# Designing a minibinder against a Rothia PqqD family protein

The target is a PqqD family protein from an unclassified Rothia, and the sequence used here may be just one domain of it.

Target sequence: MLYSRHRASAFTLRSDVESTENFETDCLYIANLETSVISIIDGVGIAIWNLLEEPIEDIDLIAAVAQIFGETSEVVAEGTLTFLEHLQESGFVEIQ

Its binding site combines a strand surface (including A10, T12, Y29, A31, S36 and I38), a helical patch (R14, D16, V17 and E18) and loop residues such as R7 and L33.

The starting design is a 90-residue minibinder: SVLDKVDPNKENLVILEEPYEDGKRAVIIIIVKPGKGGKLILFVAVLEAKSPDEIEVEYSKEIKKSVEELLEKLKKKFGNFEIKKEILIQ

Folding the sequences together gives this model.
Amino acid sequence: MLYSRHRASAFTLRSDVESTENFETDCLYIANLETSVISIIDGVGIAIWNLLEEPIEDIDLIAAVAQIFGETSEVVAEGTLTFLEHLQESGFVEIQ
Amino acid sequence: SVLDKVDPNKENLVILEEPYEDGKRAVIIIIVKPGKGGKLILFVAVLEAKSPDEIEVEYSKEIKKSVEELLEKLKKKFGNFEIKKEILIQ
Repeated sequence: MLYSRHRASAFTLRSDVESTENFETDCLYIANLETSVISIIDGVGIAIWNLLEEPIEDIDLIAAVAQIFGETSEVVAEGTLTFLEHLQESGFVEIQ
Repeated sequence: SVLDKVDPNKENLVILEEPYEDGKRAVIIIIVKPGKGGKLILFVAVLEAKSPDEIEVEYSKEIKKSVEELLEKLKKKFGNFEIKKEILIQ
């Protein structure tokens, strides 16, 4: 399935807001500006969001996540797909 | 009030949503940190939908007014602060 960011989504990294390089963990603030649904995302979710900058097939997204974190696609597939479903249900991504 | 949960001795995250046009909203994010001499340090991000036909910052006066009102409440409750960064994201 081909996934893309919702057109009304807006987002920023906490590190970009604070203009800092030194923090133990970063997080992403995302909002659907049509619905006002807001989520705070960290860890692997930030990588997934970055990979959605352009439309991407779920299988290619899973492979990219696996490569980034030094795991096999089998290890990350379920968690990645579950996260994509949550993003889609919350209005942050669309299936084309 | 969301400001009632702010602790001036630690890092705080304040998130507000503000309606501003029919069916559109903005999200205001304020990170509040303790600074030198007991003075608060603020980082402000506003996430705002942009009209395809409009770019100018001044068009967002309702949201800017809402931010200013929130900052005035913060000042009244906790005293002076320094805004290190204020950004608009669209």

All structures here are computer models of binder and target together, and every binding outcome is a prediction drawn from them, not a measurement. Each variant makes one change to the best design so far and is compared with that design.

1. The first change is A49V, on the binder's third strand, and predicted affinity is lower. The alanine only grazes target L33, and with valine the model finds no reliable placement for the binder. A side chain that branches so near the backbone may fit poorly here, though that slight contact offers little evidence. The starting design stays.

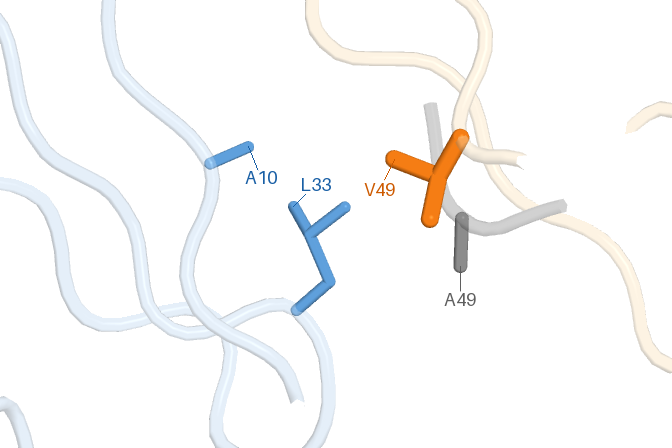
A49V near target A10 and L33, with the old side chain in gray, the new one in orange and target residues in blue. Dashes in these pictures mark polar contacts in a single prediction; the description keeps to bonds found in a majority of the models.

2. V27R, on the second strand, reduces predicted binding. The valine rests against target L33 and I38, both nonpolar, while the arginine variant has no dependable docked structure. Burying a long, charged side chain among these residues is probably costly, and valine is kept.

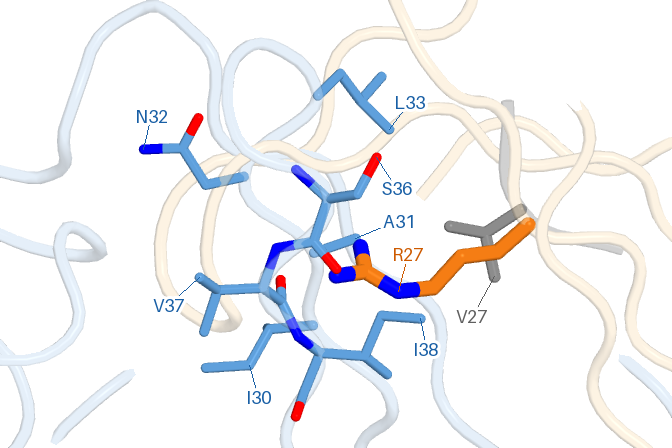
V27R overlaid on the earlier design's pose, with target A31, L33, S36, I38 and their neighbors.

3. On the first strand, E17L is computed to be unfavorable. The glutamate makes a hydrogen bond to target S36, which a leucine side chain cannot do. The new complex is too uncertain to read, but leucine may give up that bond without supplying enough packing in return.

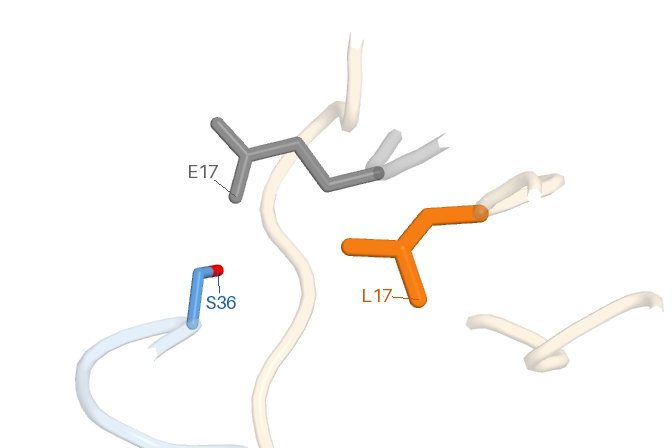
E17L beside target S36, superimposed on the earlier design's pose.

4. With L13F, also on the first strand, predicted affinity decreases. The leucine lies against target Y29, and the phenylalanine variant does not settle convincingly on the target. Two aromatic rings can pair well, but this spot may lack room for a larger, stiffer side chain.

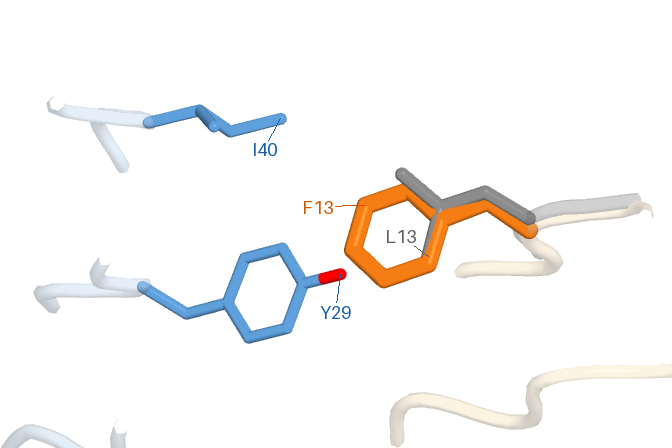
L13F placed on the earlier design's pose, with target Y29 and I40.

5. Next comes I31G on the second strand, for which predicted binding is reduced. The isoleucine covers V17 and E18 of the target's helix, and with glycine the binder's position becomes uncertain. Removing the side chain takes away that packing and may also loosen the strand, since glycine makes a backbone more flexible.

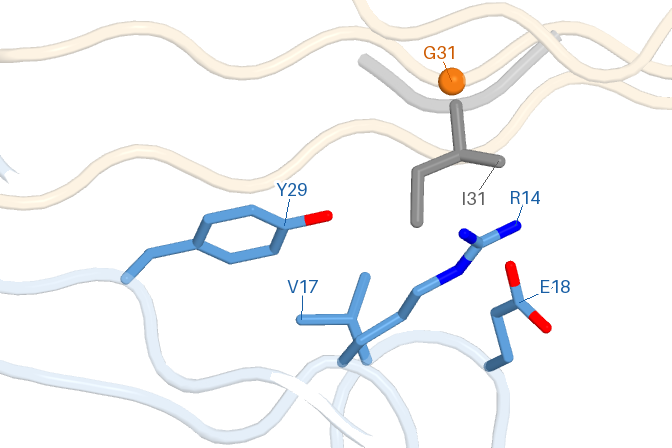
I31G on the earlier design's pose, with target R14, V17, E18 and Y29.

6. Binder position 17 changes again in E17F, and predicted affinity is higher. In place of the hydrogen bond to target S36, the ring packs against target A31, S36 and I38, while binder V27 loses touch with target I38. Given the leucine result, being hydrophobic seems insufficient here, and the breadth of a flat ring may be what counts. This becomes the best design so far.

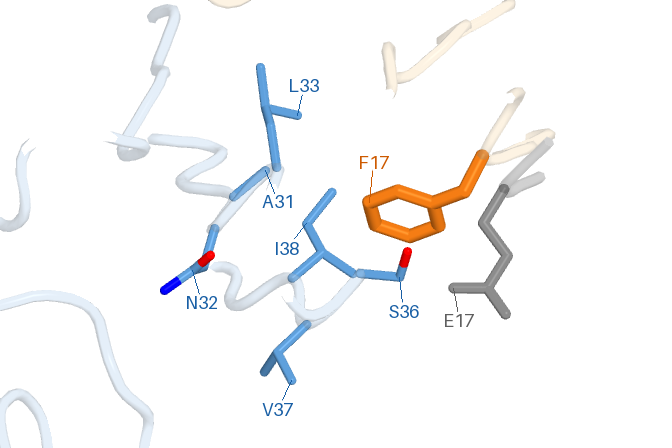
E17F with target A31, N32, L33, S36, V37 and I38.

7. F43P, on the third strand, lowers predicted affinity sharply. The phenylalanine sits against target V17 and E18, and no trustworthy complex emerges with proline. Proline removes the ring and lacks the backbone NH used in strand pairing, so both the interface and the binder's sheet probably suffer. The change is dropped.

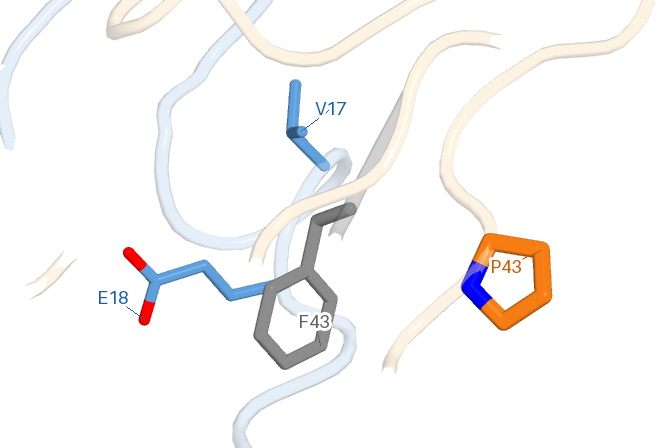
F43P near target V17 and E18, overlaid on the earlier design's pose.

8. Further along that strand, A45Q is computed to be unfavorable. The alanine touches target V17. Glutamine keeps that contact and also packs against and hydrogen bonds to target T12, but binder I89 loses its own contact with that threonine. The added contacts do not account for the outcome, although crowding or the cost of burying an amide might. Alanine stays.

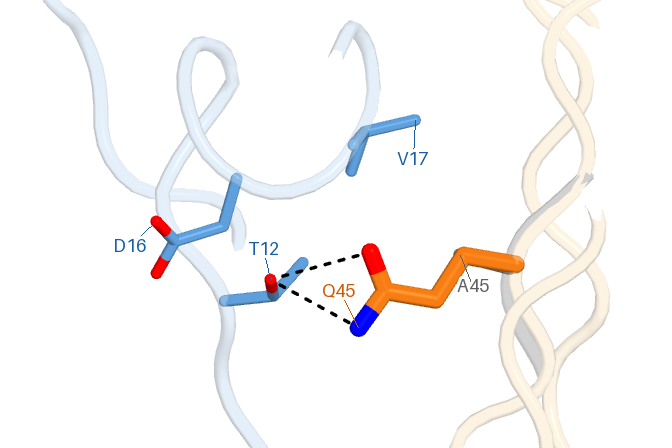
A45Q with target T12, D16 and V17.

9. K64A, on the fourth strand, brings a large increase in predicted affinity. Neither side chain makes a lasting contact with the target, yet the interface shifts. Binder F17 gains a contact with target V37, binder V27 with target A31, and binder I31 with target Y29. Meanwhile, binder K85 loses its hydrogen bonds to target S19 and the backbone of target D16, and binder I89 leaves target T12. The effect appears indirect, perhaps arising from how the binder folds or seats itself. A64 joins F17 in the best design so far.

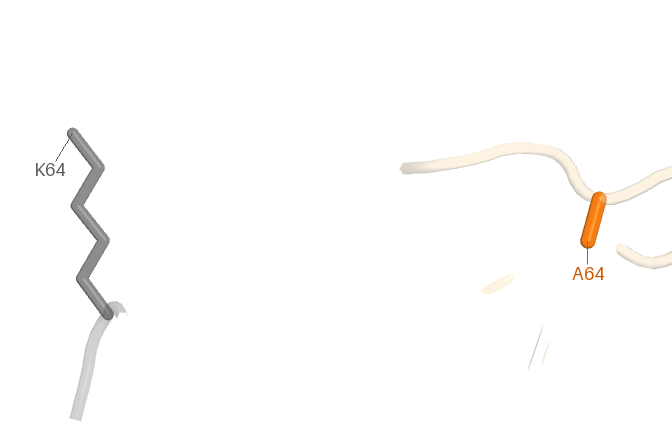
K64A, with the old binder laid onto the new pose and no target residue close enough to draw.

10. Back on the second strand, V27Q greatly reduces predicted binding. The valine now nestles against target A31 and L33, whereas glutamine leaves the docking unresolved. Together with the arginine result, this suggests that the patch suits a compact, nonpolar side chain better than a long, polar one, charged or not.

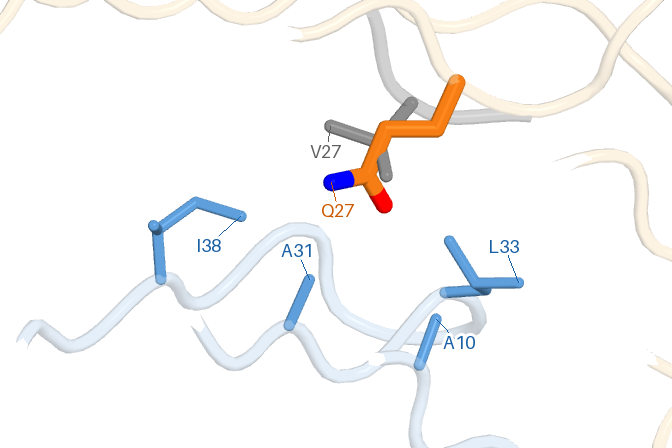
V27Q with target A10, A31, L33 and I38.

11. With A49Q, predicted binding is improved. Where alanine just brushes target L33, glutamine reaches the backbone of target R7 and forms a hydrogen bond. Its length and amide tip plausibly suit this loop, offering something the valine tried earlier could not. Q49 is carried forward with F17 and A64.

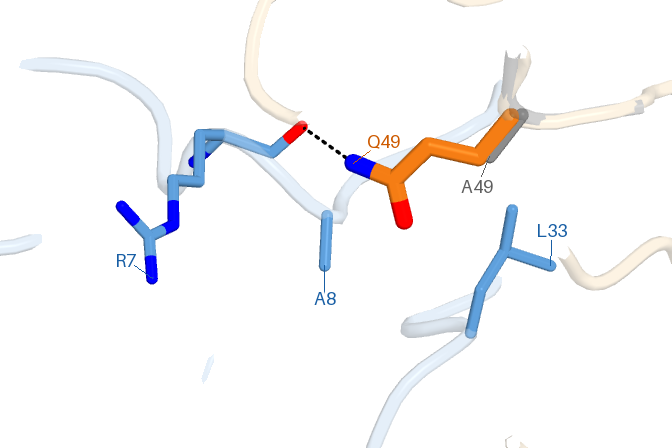
A49Q with target R7, A8 and L33.

12. F43P is now made in this updated design, and predicted affinity is much lower. Once again the ring's packing against target V17 and E18 gives way to a complex that cannot be modeled reliably. The same result in two backgrounds suggests that the intervening changes cannot offset a proline in this strand.

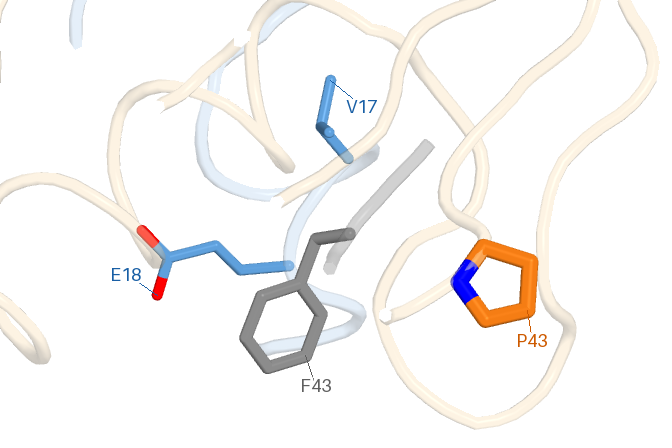
F43P superimposed on the preceding design's pose, with target V17 and E18.

13. K50V, on the third strand, leaves predicted binding essentially unchanged. Neither lysine nor valine engages the target consistently. Elsewhere, binder I55 picks up contacts with target S9 and L33, and binder K84 with target S36, but these additions bring no clear benefit. The lysine is retained.

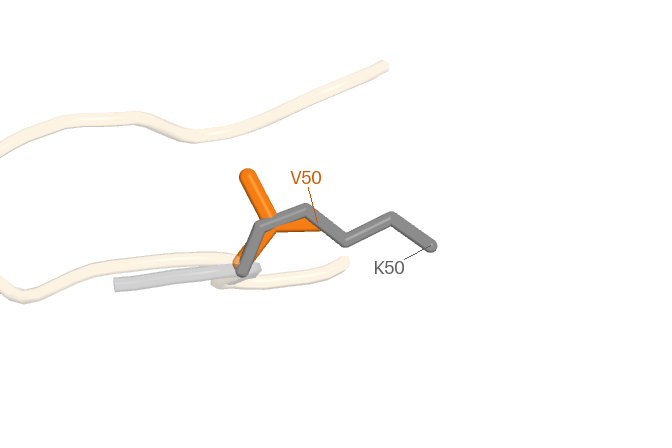
K50V, with no target residue near enough to be drawn.

14. On the fourth strand, Y59R is computed to be strongly unfavorable. In the best design so far, the tyrosine hydrogen bonds to target T12 and packs against target D16 and V17. With arginine, the model gives no credible binding arrangement. Although arginine could in principle pair with the aspartate, it probably cannot replace a rigid ring that both packs and positions a hydrogen-bonding group.

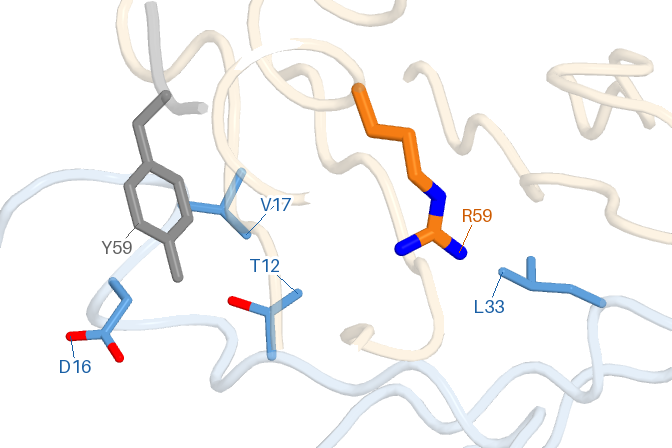
Y59R on the earlier design's pose, with target T12, D16, V17 and L33.

15. Predicted affinity decreases with I31Y, on the second strand. The isoleucine at this stage contacts target R14, V17 and E18. Tyrosine adds a hydrogen bond to target R14 and still packs against it and E18, but no longer touches target V17. Binder F17 also loses target V37, and binder E11 is no longer close to the like-charged target E18. Glycine and tyrosine both give up packing on target V17, which suggests that this contact matters more than a new polar bond. Isoleucine stays.

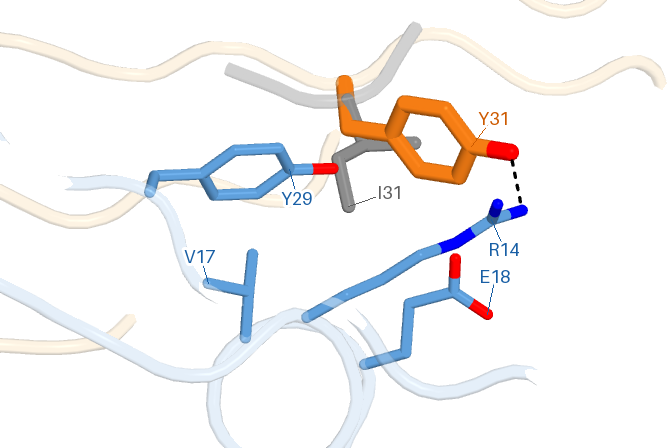
I31Y with target R14, V17, E18 and Y29.

16. For R25V, on the second strand, predicted affinity is about the same. The arginine lies against target L33 and E34. Valine contacts target L33 and S36, and its backbone hydrogen bonds to that of target L33. Binder K24 takes over the contact with target E34, while binder F17 loses target A31 and V37 and binder L47 loses target T12. Gains and losses seem to cancel, and the change is not adopted.

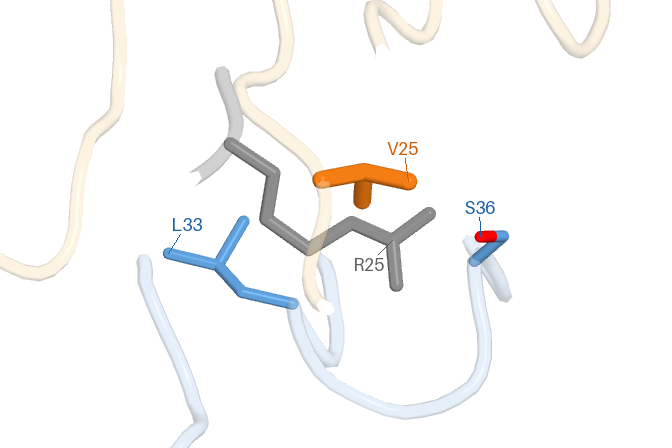
R25V with target L33 and S36, the old binder laid onto the new pose.

The best design overall carries E17F, K64A and A49Q. Its predicted affinity is much higher than that of the starting design, and its interface is modeled with confidence.

Final sequence: SVLDKVDPNKENLVILFEPYEDGKRAVIIIIVKPGKGGKLILFVAVLEQKSPDEIEVEYSKEIAKSVEELLEKLKKKFGNFEIKKEILIQ

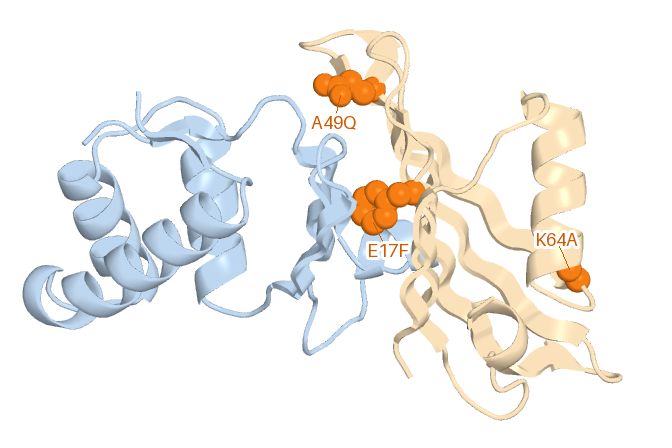
The whole final complex, with the target in pale blue, the binder in pale orange and the side chains that differ from the start as orange spheres.

For this target, the predictions favor a largely nonpolar sheet face with a few well-placed polar groups. Against the target's A31, L33 and S36 region, they favor a broad aromatic ring at binder position 17 and a compact hydrophobic residue at 27. Beside target Y29, leucine is preferred to phenylalanine at binder position 13. Target V17 is best covered by binder I31, F43, the small A45 and Y59, the last also hydrogen bonding to target T12. Glutamine at binder position 49 reaches the backbone of target R7.

The final model also has salt bridges from binder E11 to target R14 and from binder K33 to target E18, and binder L47 packs along target A10 to T12, though none of these binder residues was varied. Away from the contacts, alanine is strongly favored over lysine at binder position 64, while positions 25 and 50 tolerate valine without gain.

In the binder, the predictions argue against long polar side chains at 27, glycine or tyrosine at 31, proline at 43, glutamine at 45, valine at 49, leucine at 17 and arginine at 59. An extra hydrogen bond looks useful only where the surrounding packing survives.